# Designing a minibinder against an Aspergillus thioesterase domain-containing protein

The site considered here, on a thioesterase domain-containing protein from Aspergillus, poses a problem of mixed chemistry. Aromatic and aliphatic side chains from its helices and strands lie among charged groups and polar loops, so a binder has to cover nonpolar surface without stranding the polar groups nearby. All structures and binding outcomes below are computed predictions from a model's assessment of the interface, not measurements.

Target sequence: MCHRRSNGGSAPCPAYVLAARLLQDKSYAPYGSFQRHNDADGDRFGYFGGTLATAETIPTRLILRRRTLQPPLATSPPWPDSKTKPSLAQLSGLLADIIVIFELSSPGVSGHPSTAHGGVLASCFDETMHKAVAAHLLETRQVGKPYTAQLDIRYHRPVQVPGFLIIRAKVVARIGRKFWLRAVASQQLDHGEESLTTDAVALFLQLGDSTSGRL

Starting minibinder, 90 residues: KFSEDVNELIKLIIKVLKKMKKEAKKNGDPDNEELAQKLIEKLEKAMKSSDESIEDIIKDLKKVIKKVKGNEEEIEALRFLVRLLGFQEN

Predicted structure:
């Protein structure tokens, strides 16, 4: 049940049933926040910690990390062509490193009426994928910072706002400083059914690691 | 008497608080351990009683969340769950 039962419910459809299931999943645990202030960035002035952390934009979110990260493949995956559409079965099979549930407000992040702006969705994908790369860097005790080199997004269905968006991201492959990301986004329908809205692939580069002189 | 959805959210909040309590004990932080335990007991009592409103519970949770120190990810999970609880009607 993704909305209040009062009076035919015009209220936003929160993902609280899905959030509850994810928090009960022993494979996942709450993980960090969107702050980057430990690097002197100042999260109150940062993008996800400031500009997009308002009542009119993304007032709250939940970040979950898989307790045991799967090692990435050592060979680059083929880049999916524009005709390959993922299924919800593939979503269940993606053992995501990071899951973020975003509360998306209206009108601050809308593009078309009651629909999330595509650029805001790209920002949410980029941030979720960044956390997945950062989790793998921490796991291997590396200090380099991940940077987005390429982000390819396919929009399949409108994302409703106000509402909750779930993004699942995984580092599928790594070769040296190159990280290949896969991510999928979904929303929970009124009947509790999860509907795929958007998917993405990305290439991230680790820059400034402690062992690399190449930069 | 709370709805089934409200009770589910409160149970999740208690689960996160129990994890925070264990970590506070492991880290030798008796103040944080006591704060978590008091909130757990208050929530368990509230689920059994019809005397408290969801709004009062949310106010109390927000006050305690400001005082709780420690693991930032658990604090963020609590804030998210309290936000979800705020979407439920009294």
């Amino acid at each position: 049940m993704c909305h209040r039962r009062s009076n035919g419910g015009s209220a936003p459809c929160p993902a609280y049933v899905l959030a509850a299931r994810l928090l009960q999943d022993k494979s996942y645990a709450p993980y960090g926040s969107f702050q980057r202030h430990n690097d002197a960035d100042g999260d109150r002035f940062g993008y996800f910690g400031g500009t997009l952390a308002t009542a009119e934009t993304i007032p709250t979110r939940l970040i979950l990390r898989r307790r045991t990260l799967q090692p990435p493949l050592a060979t680059s995956p083929p880049w999916p062509d524009s005709k390959t559409k993922p299924s919800l079965a593939q979503l269940s099979g993606l053992l995501a490193d990071i899951i973020v549930i975003f509360e998306l407000s209206s009108p601050g992040v809308s593009g078309h009426p009651s629909t999330a702006h595509g650029g805001v969705l790209a920002s949410c994908f980029d941030e979720t994928m960044h956390k997945a790369v950062a989790a793998h860097l921490l796991e291997t005790r590396q200090v380099g910072k991940p940077y987005t080199a390429q982000l390819d997004i396919r929009y399949h269905r409108p994302v409703q706002v106000p509402g909750f968006l779930i993004i699942r991201a995984k580092v599928v492959a790594r070769i040296g400083r190159k990280f290949w990301l896969r991510a999928v986004a979904s929303q929970q329908l009124d009947h509790g059914e999860e509907s795929l809205t958007t998917d993405a692939v990305a290439l991230f580069l680790q820059l400034g690691d402690s062992t690399s002189g190449r930069l | 008497k709370f709805s089934e959805d409200v009770n589910e959210l409160i149970k999740l909040i208690i689960k996160v608080l129990k994890k925070m309590k264990k970590e506070a004990k492991k880290n030798g932080d008796p103040d944080n351990e006591e704060l978590a335990q008091k909130l757990i007991e208050k929530l368990e009592k509230a689920m059994k009683s019809s005397d408290e409103s969801i709004e009062d519970i949310i106010k109390d949770l927000k006050k305690v969340i400001k005082k709780v120190k420690g693991n930032e990810e658990e604090i963020e999970a609590l804030r998210f769950l309290v936000r979800l609880l705020g979407f439920q009607e009294n």

The binder meets the target through its first and fourth helices. Each variant is made from, and compared with, the working design, meaning the best design so far.

## 1. Positions 72 and 83

The first variant changes glutamate 72 to lysine and arginine 83 to aspartate, both in helix 4. Glu72 only grazes target Ser33, while Arg83 lies against target Thr60 and forms a salt bridge with Glu103. Predicted binding is weaker, and the starting design stays. The model cannot place the variant reliably. Repulsion between the new aspartate and target Glu103 is plausible, although the two replacements are not separated.

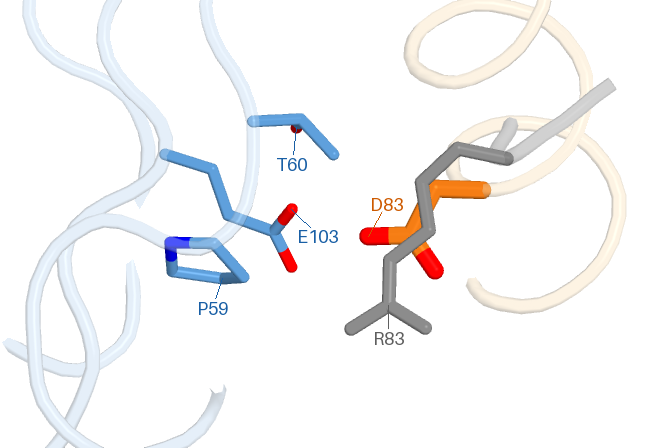
Arginine 83 to aspartate, with the old side chain in gray, the new one in orange, and target Pro59, Thr60 and Glu103 in blue. These views use one predicted model apiece and draw its polar contacts as dashes; the text goes by what most predictions agree on, which may be fewer bonds.

## 2. Positions 12 and 84

Leucine 12 to tryptophan, in helix 1, is paired with leucine 84 to phenylalanine, in helix 4. The first leucine touches target Ala20 and Gln24, the second target Tyr16 and Phe164. The modelled interaction gets weaker, and neither replacement is kept. No dependable pose emerges; either aromatic side chain may be too bulky for its space.

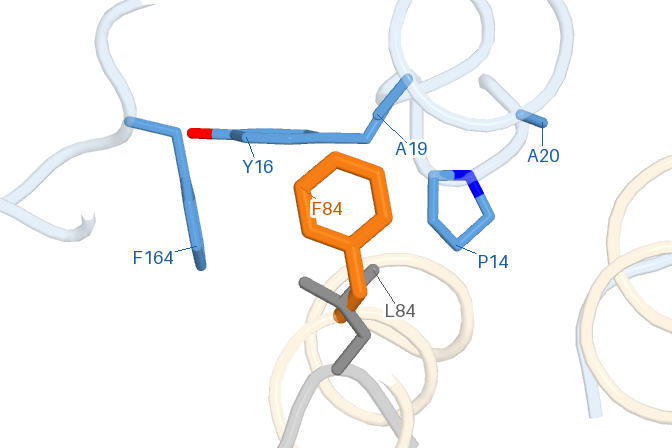
Leucine 84 to phenylalanine among target Tyr16, Ala19, Ala20 and Phe164.

## 3. Positions 76, 83 and 84

Helix 4 receives three replacements: glutamate 76 to glutamine, arginine 83 to tyrosine and leucine 84 to methionine. On the target, the glutamate meets Ser33, the arginine Thr60 and Glu103, and the leucine Tyr16 and Phe164. The variant is predicted to bind more weakly and is dropped. Its placement is uncertain. Tyrosine cannot reproduce the salt bridge, which may matter, but any of the three could contribute.

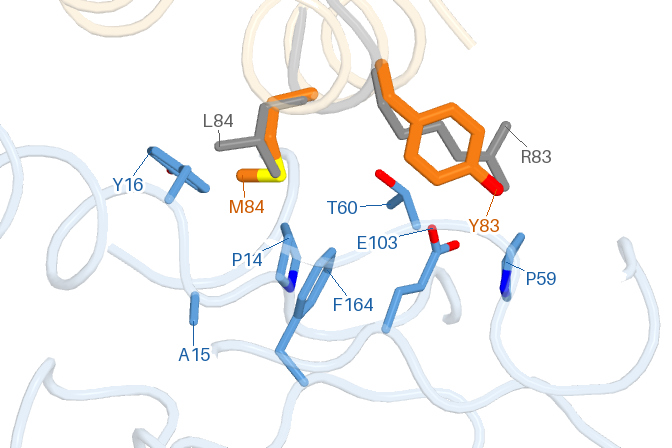
Arginine 83 to tyrosine and leucine 84 to methionine, overlaid on the earlier pose, near target Tyr16, Thr60, Glu103 and Phe164.

## 4. Positions 53 and 75

This variant changes serine 53 to threonine in a loop and isoleucine 75 to histidine in helix 4. Neither original residue has a lasting contact with the target. Predicted binding is essentially unchanged, so the working design stands. The new side chains also stay clear of the target, which probably explains the tolerance. Elsewhere, binder Glu8 gains a hydrogen bond to target Gln24 and binder Gln88 reaches target Tyr16, without evident benefit.

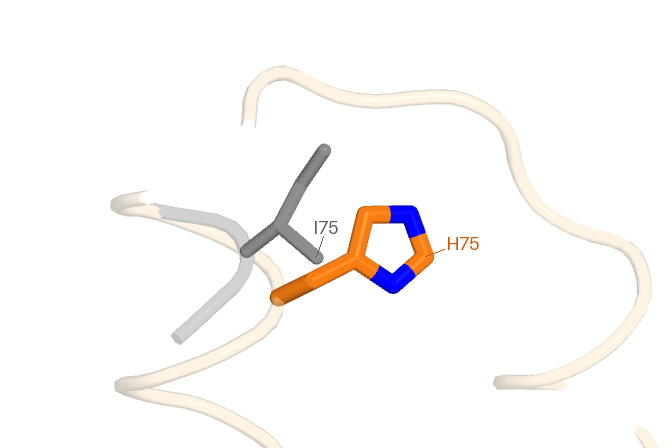
Isoleucine 75 to histidine, with no target residue near enough to draw.

## 5. Position 19

The replacement is lysine 19 to phenylalanine, in helix 1, where the lysine holds its positive charge close to that of target Arg67. Weaker predicted binding follows, and the lysine remains. The model settles on no clear arrangement. Removing a like charge is apparently not enough, perhaps because a nonpolar ring is poorly suited to this spot.

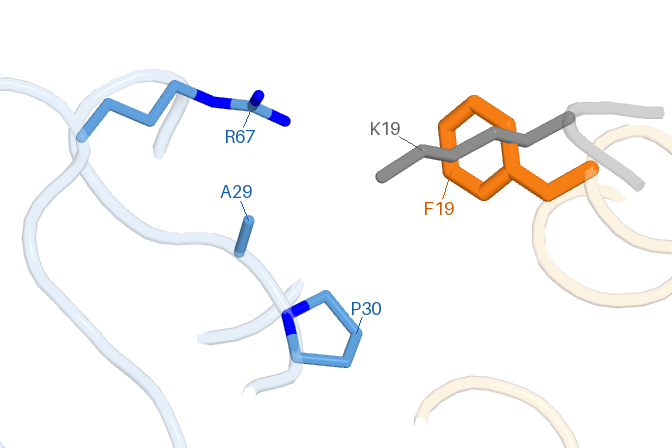
Lysine 19 to phenylalanine near target Ala29, Pro30 and Arg67.

## 6. Position 87

Changing phenylalanine 87 to glutamate alters a helix 4 residue that rests against target Glu103 and Phe164. The modelled interaction weakens, and the change is discarded. There is no reliable pose to inspect, but the likely cost is a carboxylate placed beside that of target Glu103, possibly compounded by lost nonpolar contact.

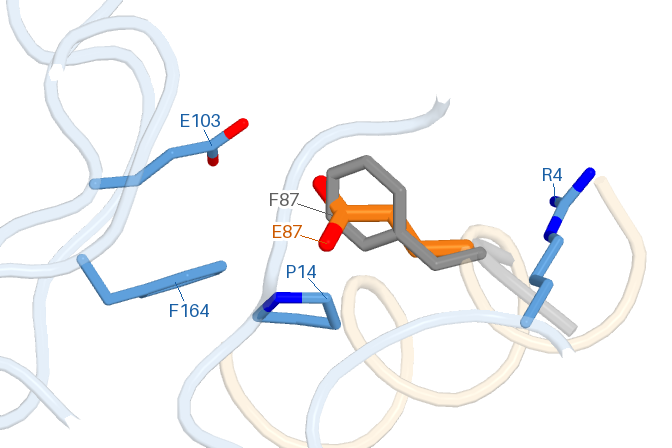
Phenylalanine 87 to glutamate, overlaid on the earlier pose, near target Arg4, Pro14, Glu103 and Phe164.

## 7. Position 83

Here arginine 83 to glutamine is the only replacement, at the residue that contacts target Thr60 and pairs with Glu103. Predicted binding is weaker, so arginine is retained. Although the variant's contacts cannot be read with confidence, the loss belongs to this position alone. Neutral, flexible glutamine presumably engages target Glu103 less well.

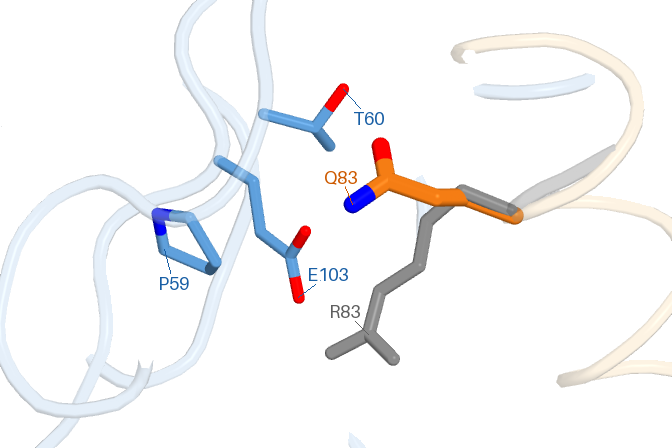
Arginine 83 to glutamine, overlaid on the earlier pose, beside target Pro59, Thr60 and Glu103.

## 8. Positions 72, 83 and 89

The variant combines glutamate 72 to glutamine, arginine 83 to histidine and glutamate 89 to aspartate. The glutamates brush target Ser33 and Arg4 respectively, and the arginine bridges to target Glu103. The modelled interaction holds about level, and the working design is unchanged. In a shifted pose, His83 touches and hydrogen bonds to target Thr60 and Glu103, while the other new residues make no persistent contact. These bonds may stand in for the salt bridge, suggesting that arginine is not the only workable partner.

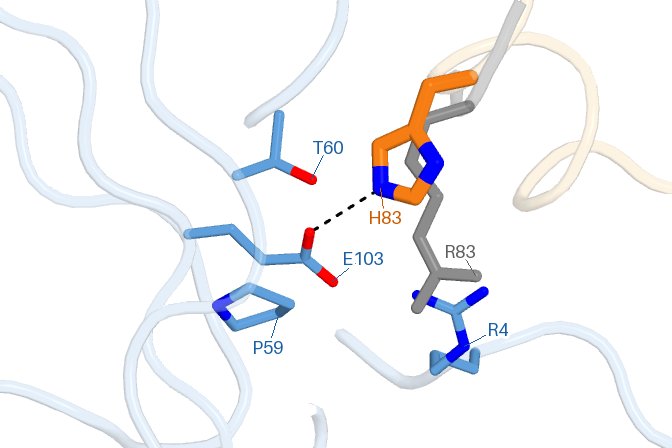
Arginine 83 to histidine with target Arg4, Pro59, Thr60 and Glu103.

## 9. Positions 80, 81 and 89

The replacements are phenylalanine 80 to leucine, leucine 81 to tyrosine and glutamate 89 to tryptophan. Phe80 sits among target Thr60, Arg61, Leu62, Ile101 and Phe164, Leu81 meets target Leu23, and Glu89 skims target Arg4. Binding is predicted to be weaker, and all three are rejected. The binder's position becomes uncertain. Leucine may underfill the space left by the ring, or tyrosine may crowd target Leu23, but neither effect is isolated.

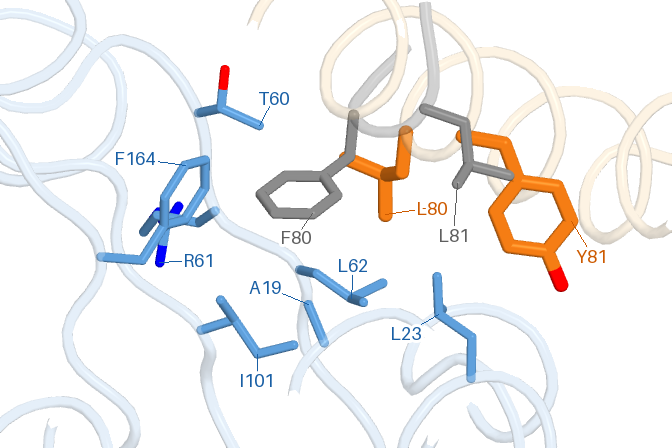
Phenylalanine 80 to leucine and leucine 81 to tyrosine among target Leu23, Leu62, Ile101 and Phe164.

## 10. Positions 5 and 12

In helix 1, aspartate 5 to alanine accompanies leucine 12 to alanine. Asp5 touches and hydrogen bonds to target Tyr16, and Leu12 lies against target Ala20 and Gln24. Predicted binding is stronger, and this becomes the working design. Ala5 still contacts target Tyr16, and Ala12 target Ala20, while binder Lys15 now reaches target Gln24 and hydrogen bonds to its backbone. Smaller side chains may let the helix seat more comfortably, though this variant cannot apportion the credit.

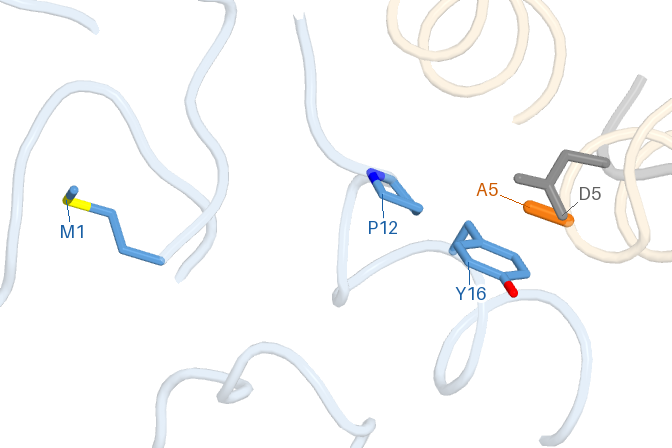
Aspartate 5 to alanine near target Met1, Pro12 and Tyr16.

## 11. Position 19

The next replacement is lysine 19 to aspartate, where the binder's positive charge lies near target Arg67. The modelled interaction gets much stronger, and the aspartate is carried forward. Asp19 makes only glancing contact with that arginine. Binder Lys15 loses its backbone hydrogen bond and now lies near target Arg67 itself. Since phenylalanine at position 19 weakens predicted binding, the gain probably reflects turning repulsion into attraction, which can act without close contact.

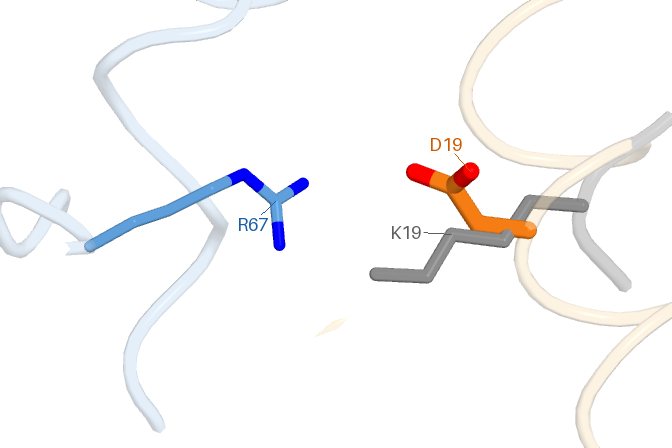
Lysine 19 to aspartate beside target Arg67.

## 12. Position 12

Alanine 12 to leucine restores the starting residue where the alanine touches target Ala20. Predicted binding is far weaker, so alanine stays. The leucine contacts target Ala20 and Leu23, and the pose moves: binder Asn71 hydrogen bonds to the backbone of target Gly32, binder Glu72 pairs with target Arg44, and binder Glu73 leaves target Pro30. The extra bulk seems to push the binder out of its preferred seat, a cost that the new contacts do not repay.

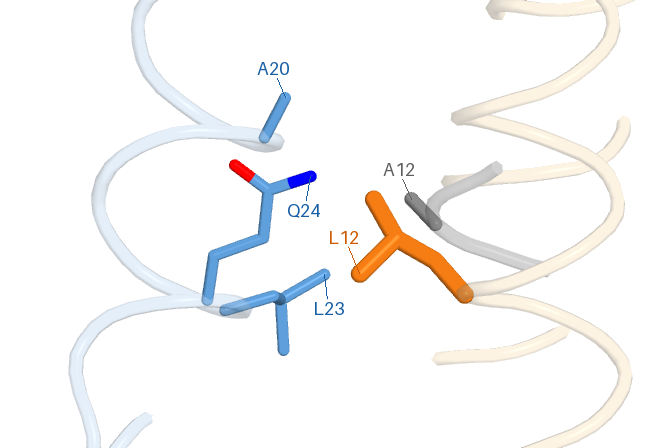
Alanine 12 to leucine facing target Ala20, Leu23 and Gln24.

## 13. Position 74

Glutamate 74 to tyrosine replaces a helix 4 side chain that scarcely reaches target Pro30. The result is stronger predicted binding, and the tyrosine joins the working design. Tyr74 lies against the proline, and binder Asp19 now forms a salt bridge with target Arg67. Aromatic faces often associate favorably with proline rings, which may explain the gain together with the closer charge pair.

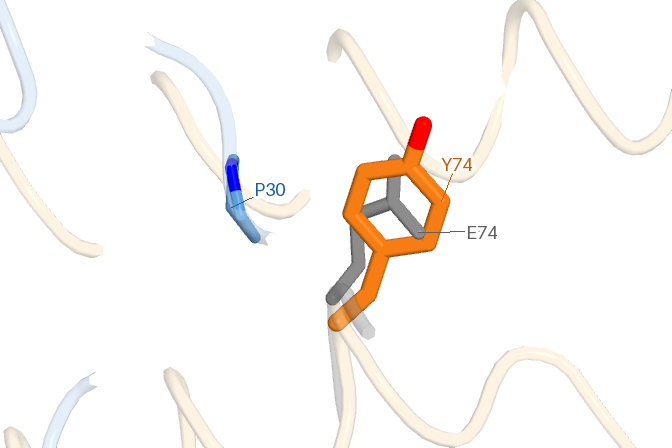
Glutamate 74 to tyrosine next to target Pro30.

## 14. Position 12

This variant changes alanine 12 to asparagine. In the current working design the alanine contacts both Ala20 and Leu23 of the target. The modelled interaction gets weaker, and the replacement is not adopted. Asn12 keeps only the Ala20 contact, binder Lys15 moves against target Leu23, and binder Asp19 loses its salt bridge. A larger, polar amide probably fits this tight nonpolar spot poorly, consistent with the size limit suggested by leucine.

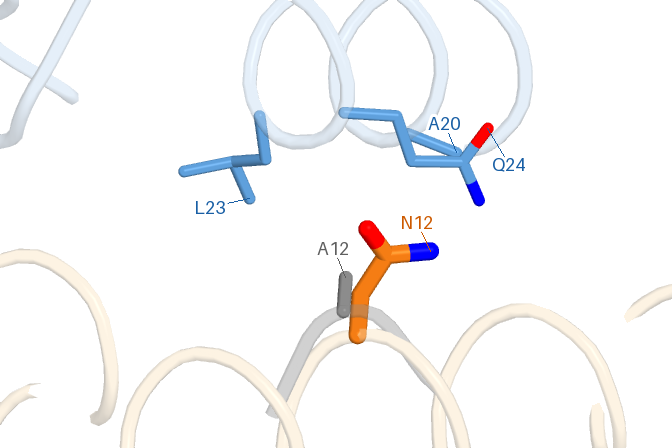
Alanine 12 to asparagine facing target Ala20, Leu23 and Gln24.

## 15. Positions 73, 87 and 88

Glutamate 73 to glycine, phenylalanine 87 to lysine and glutamine 88 to isoleucine are made together. Glu73 lies along target Pro30, Tyr31 and Gly32. Phe87 now touches target Met1, His3 and Phe164, with a backbone hydrogen bond to His3, and Gln88 grazes target Tyr16. Predicted binding hardly moves, and the variant is set aside. Lys87 forms a salt bridge with target Glu103 and Ile88 rests on target Tyr16, while Gly73 keeps only faint contact with the target. Gains and losses may cancel.

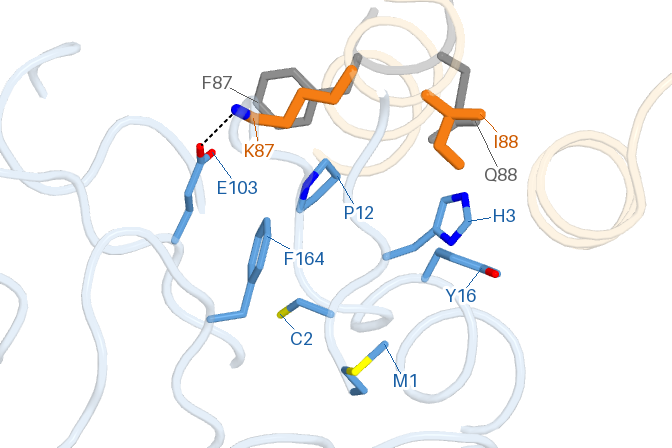
Phenylalanine 87 to lysine and glutamine 88 to isoleucine near target His3, Tyr16, Glu103 and Phe164.

## 16. Position 77

Alanine 77 to glycine removes a helix 4 methyl group from a residue that sits against target Pro30. Predicted binding becomes much weaker, and the alanine is kept. Gly77 only brushes target Leu62. Binder Glu73 loses contact with target Gly32, and binder Glu76 loses its salt bridge to target Arg61. The methyl probably fills a small gap, and glycine's flexibility may also destabilize the helix.

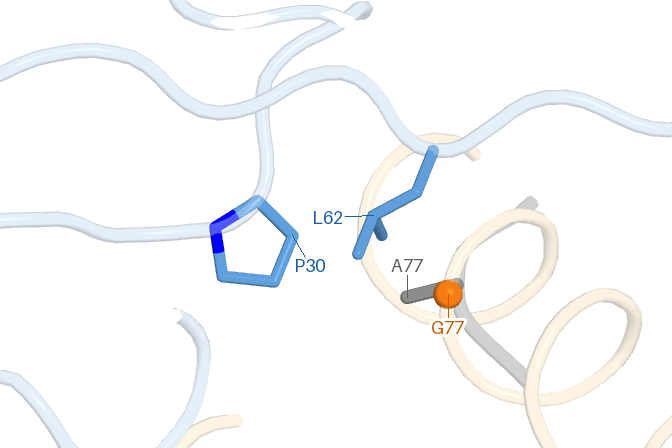
Alanine 77 to glycine with target Pro30 and Leu62.

## 17. Position 87

Phenylalanine 87 to tyrosine adds a hydroxyl to the residue that meets target Met1, His3 and Phe164. The modelled interaction is about as strong as before, so phenylalanine remains. Tyr87 touches and hydrogen bonds to target Glu103, and binder Arg83 reaches target Pro59. However, binder Ala12 loses target Leu23 and binder Asp19 loses its salt bridge. One set of contacts appears to be traded for another of similar value.

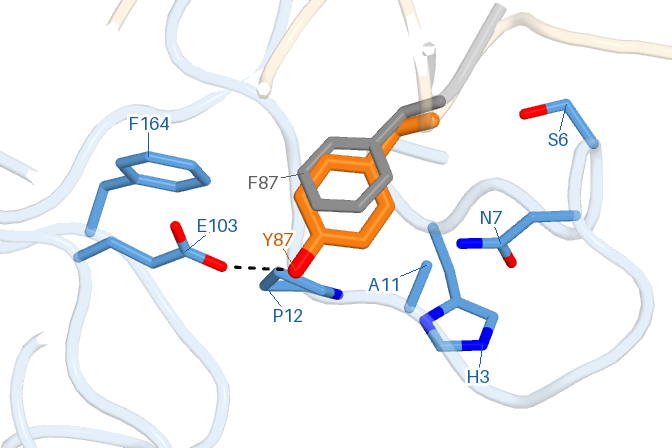
Phenylalanine 87 to tyrosine near target His3, Pro12, Glu103 and Phe164.

## 18. Positions 24, 66 and 73

The variant changes alanine 24 to methionine in helix 1, lysine 66 to glutamate in helix 3 and glutamate 73 to glycine in helix 4. Only Glu73 has steady target contacts, at Pro30, Tyr31 and Gly32. Predicted binding is stronger, and all three replacements are kept. Met24 and Glu66 remain off the interface, and Gly73 just skims the same target residues. Binder Lys15 gains contact with target Gln24, while binder Ala12 loses target Leu23 and the Asp19 salt bridge disappears. These contacts do not explain the gain, and no single replacement can be credited.

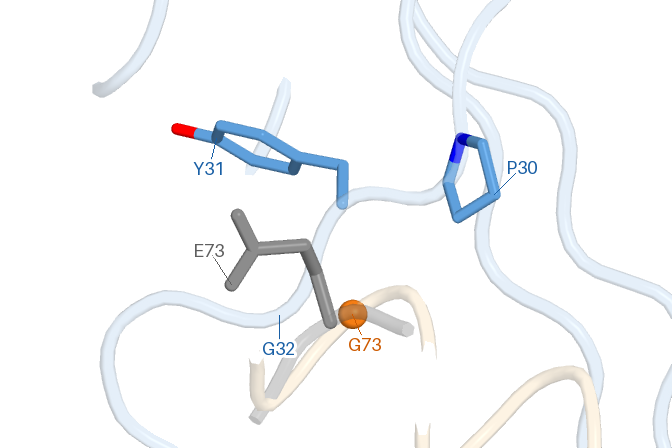
Glutamate 73 to glycine beside target Pro30, Tyr31 and Gly32.

## The resulting design and what the target favors

Variant 18 is the best design overall, with a confidently modelled interface and far stronger predicted binding than the start. It carries Ala5, Ala12, Asp19, Met24, Glu66, Gly73 and Tyr74.

Final sequence: KFSEAVNELIKAIIKVLKDMKKEMKKNGDPDNEELAQKLIEKLEKAMKSSDESIEDIIKDLKKVIEKVKGNEGYIEALRFLVRLLGFQEN

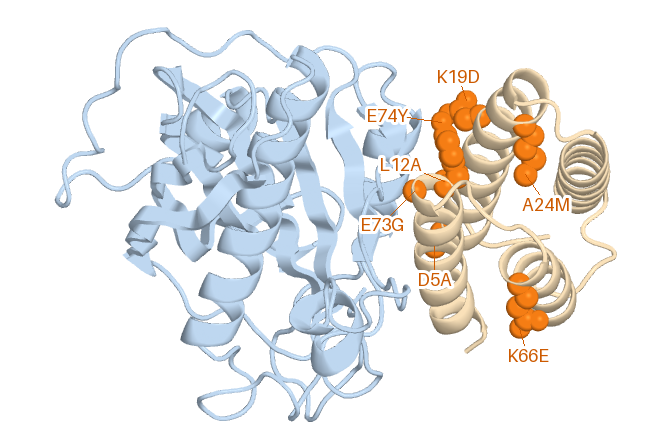
The final complex, with the target in pale blue, the binder in pale orange and the side chains that differ from the start as orange spheres.

The predictions favor a nonpolar core on helix 4. Binder Phe80 sits among target Leu62, Ile101 and Phe164, with binder Leu81 on target Leu23 and binder Leu84 on target Tyr16 and Phe164. Variants altering this core have weaker predicted binding, although each carries several replacements. Target Pro30 is well served by the binder's Tyr74 ring and Ala77 methyl. On helix 1, alanine is favored at position 12, opposite target Ala20, and is accommodated at position 5.

Around this core, the predictions favor complementary polar groups: aspartate at binder position 19 near target Arg67, and arginine at 83, or possibly histidine, against target Glu103. Binder Glu76 pairs with target Arg61 but is never tested alone. Position 87 accepts phenylalanine, tyrosine or, with accompanying changes, lysine. The binder choices that the predictions disfavor are larger side chains at 12, lysine or phenylalanine at 19, glycine at 77, glutamine at 83, and an acidic residue facing target Glu103.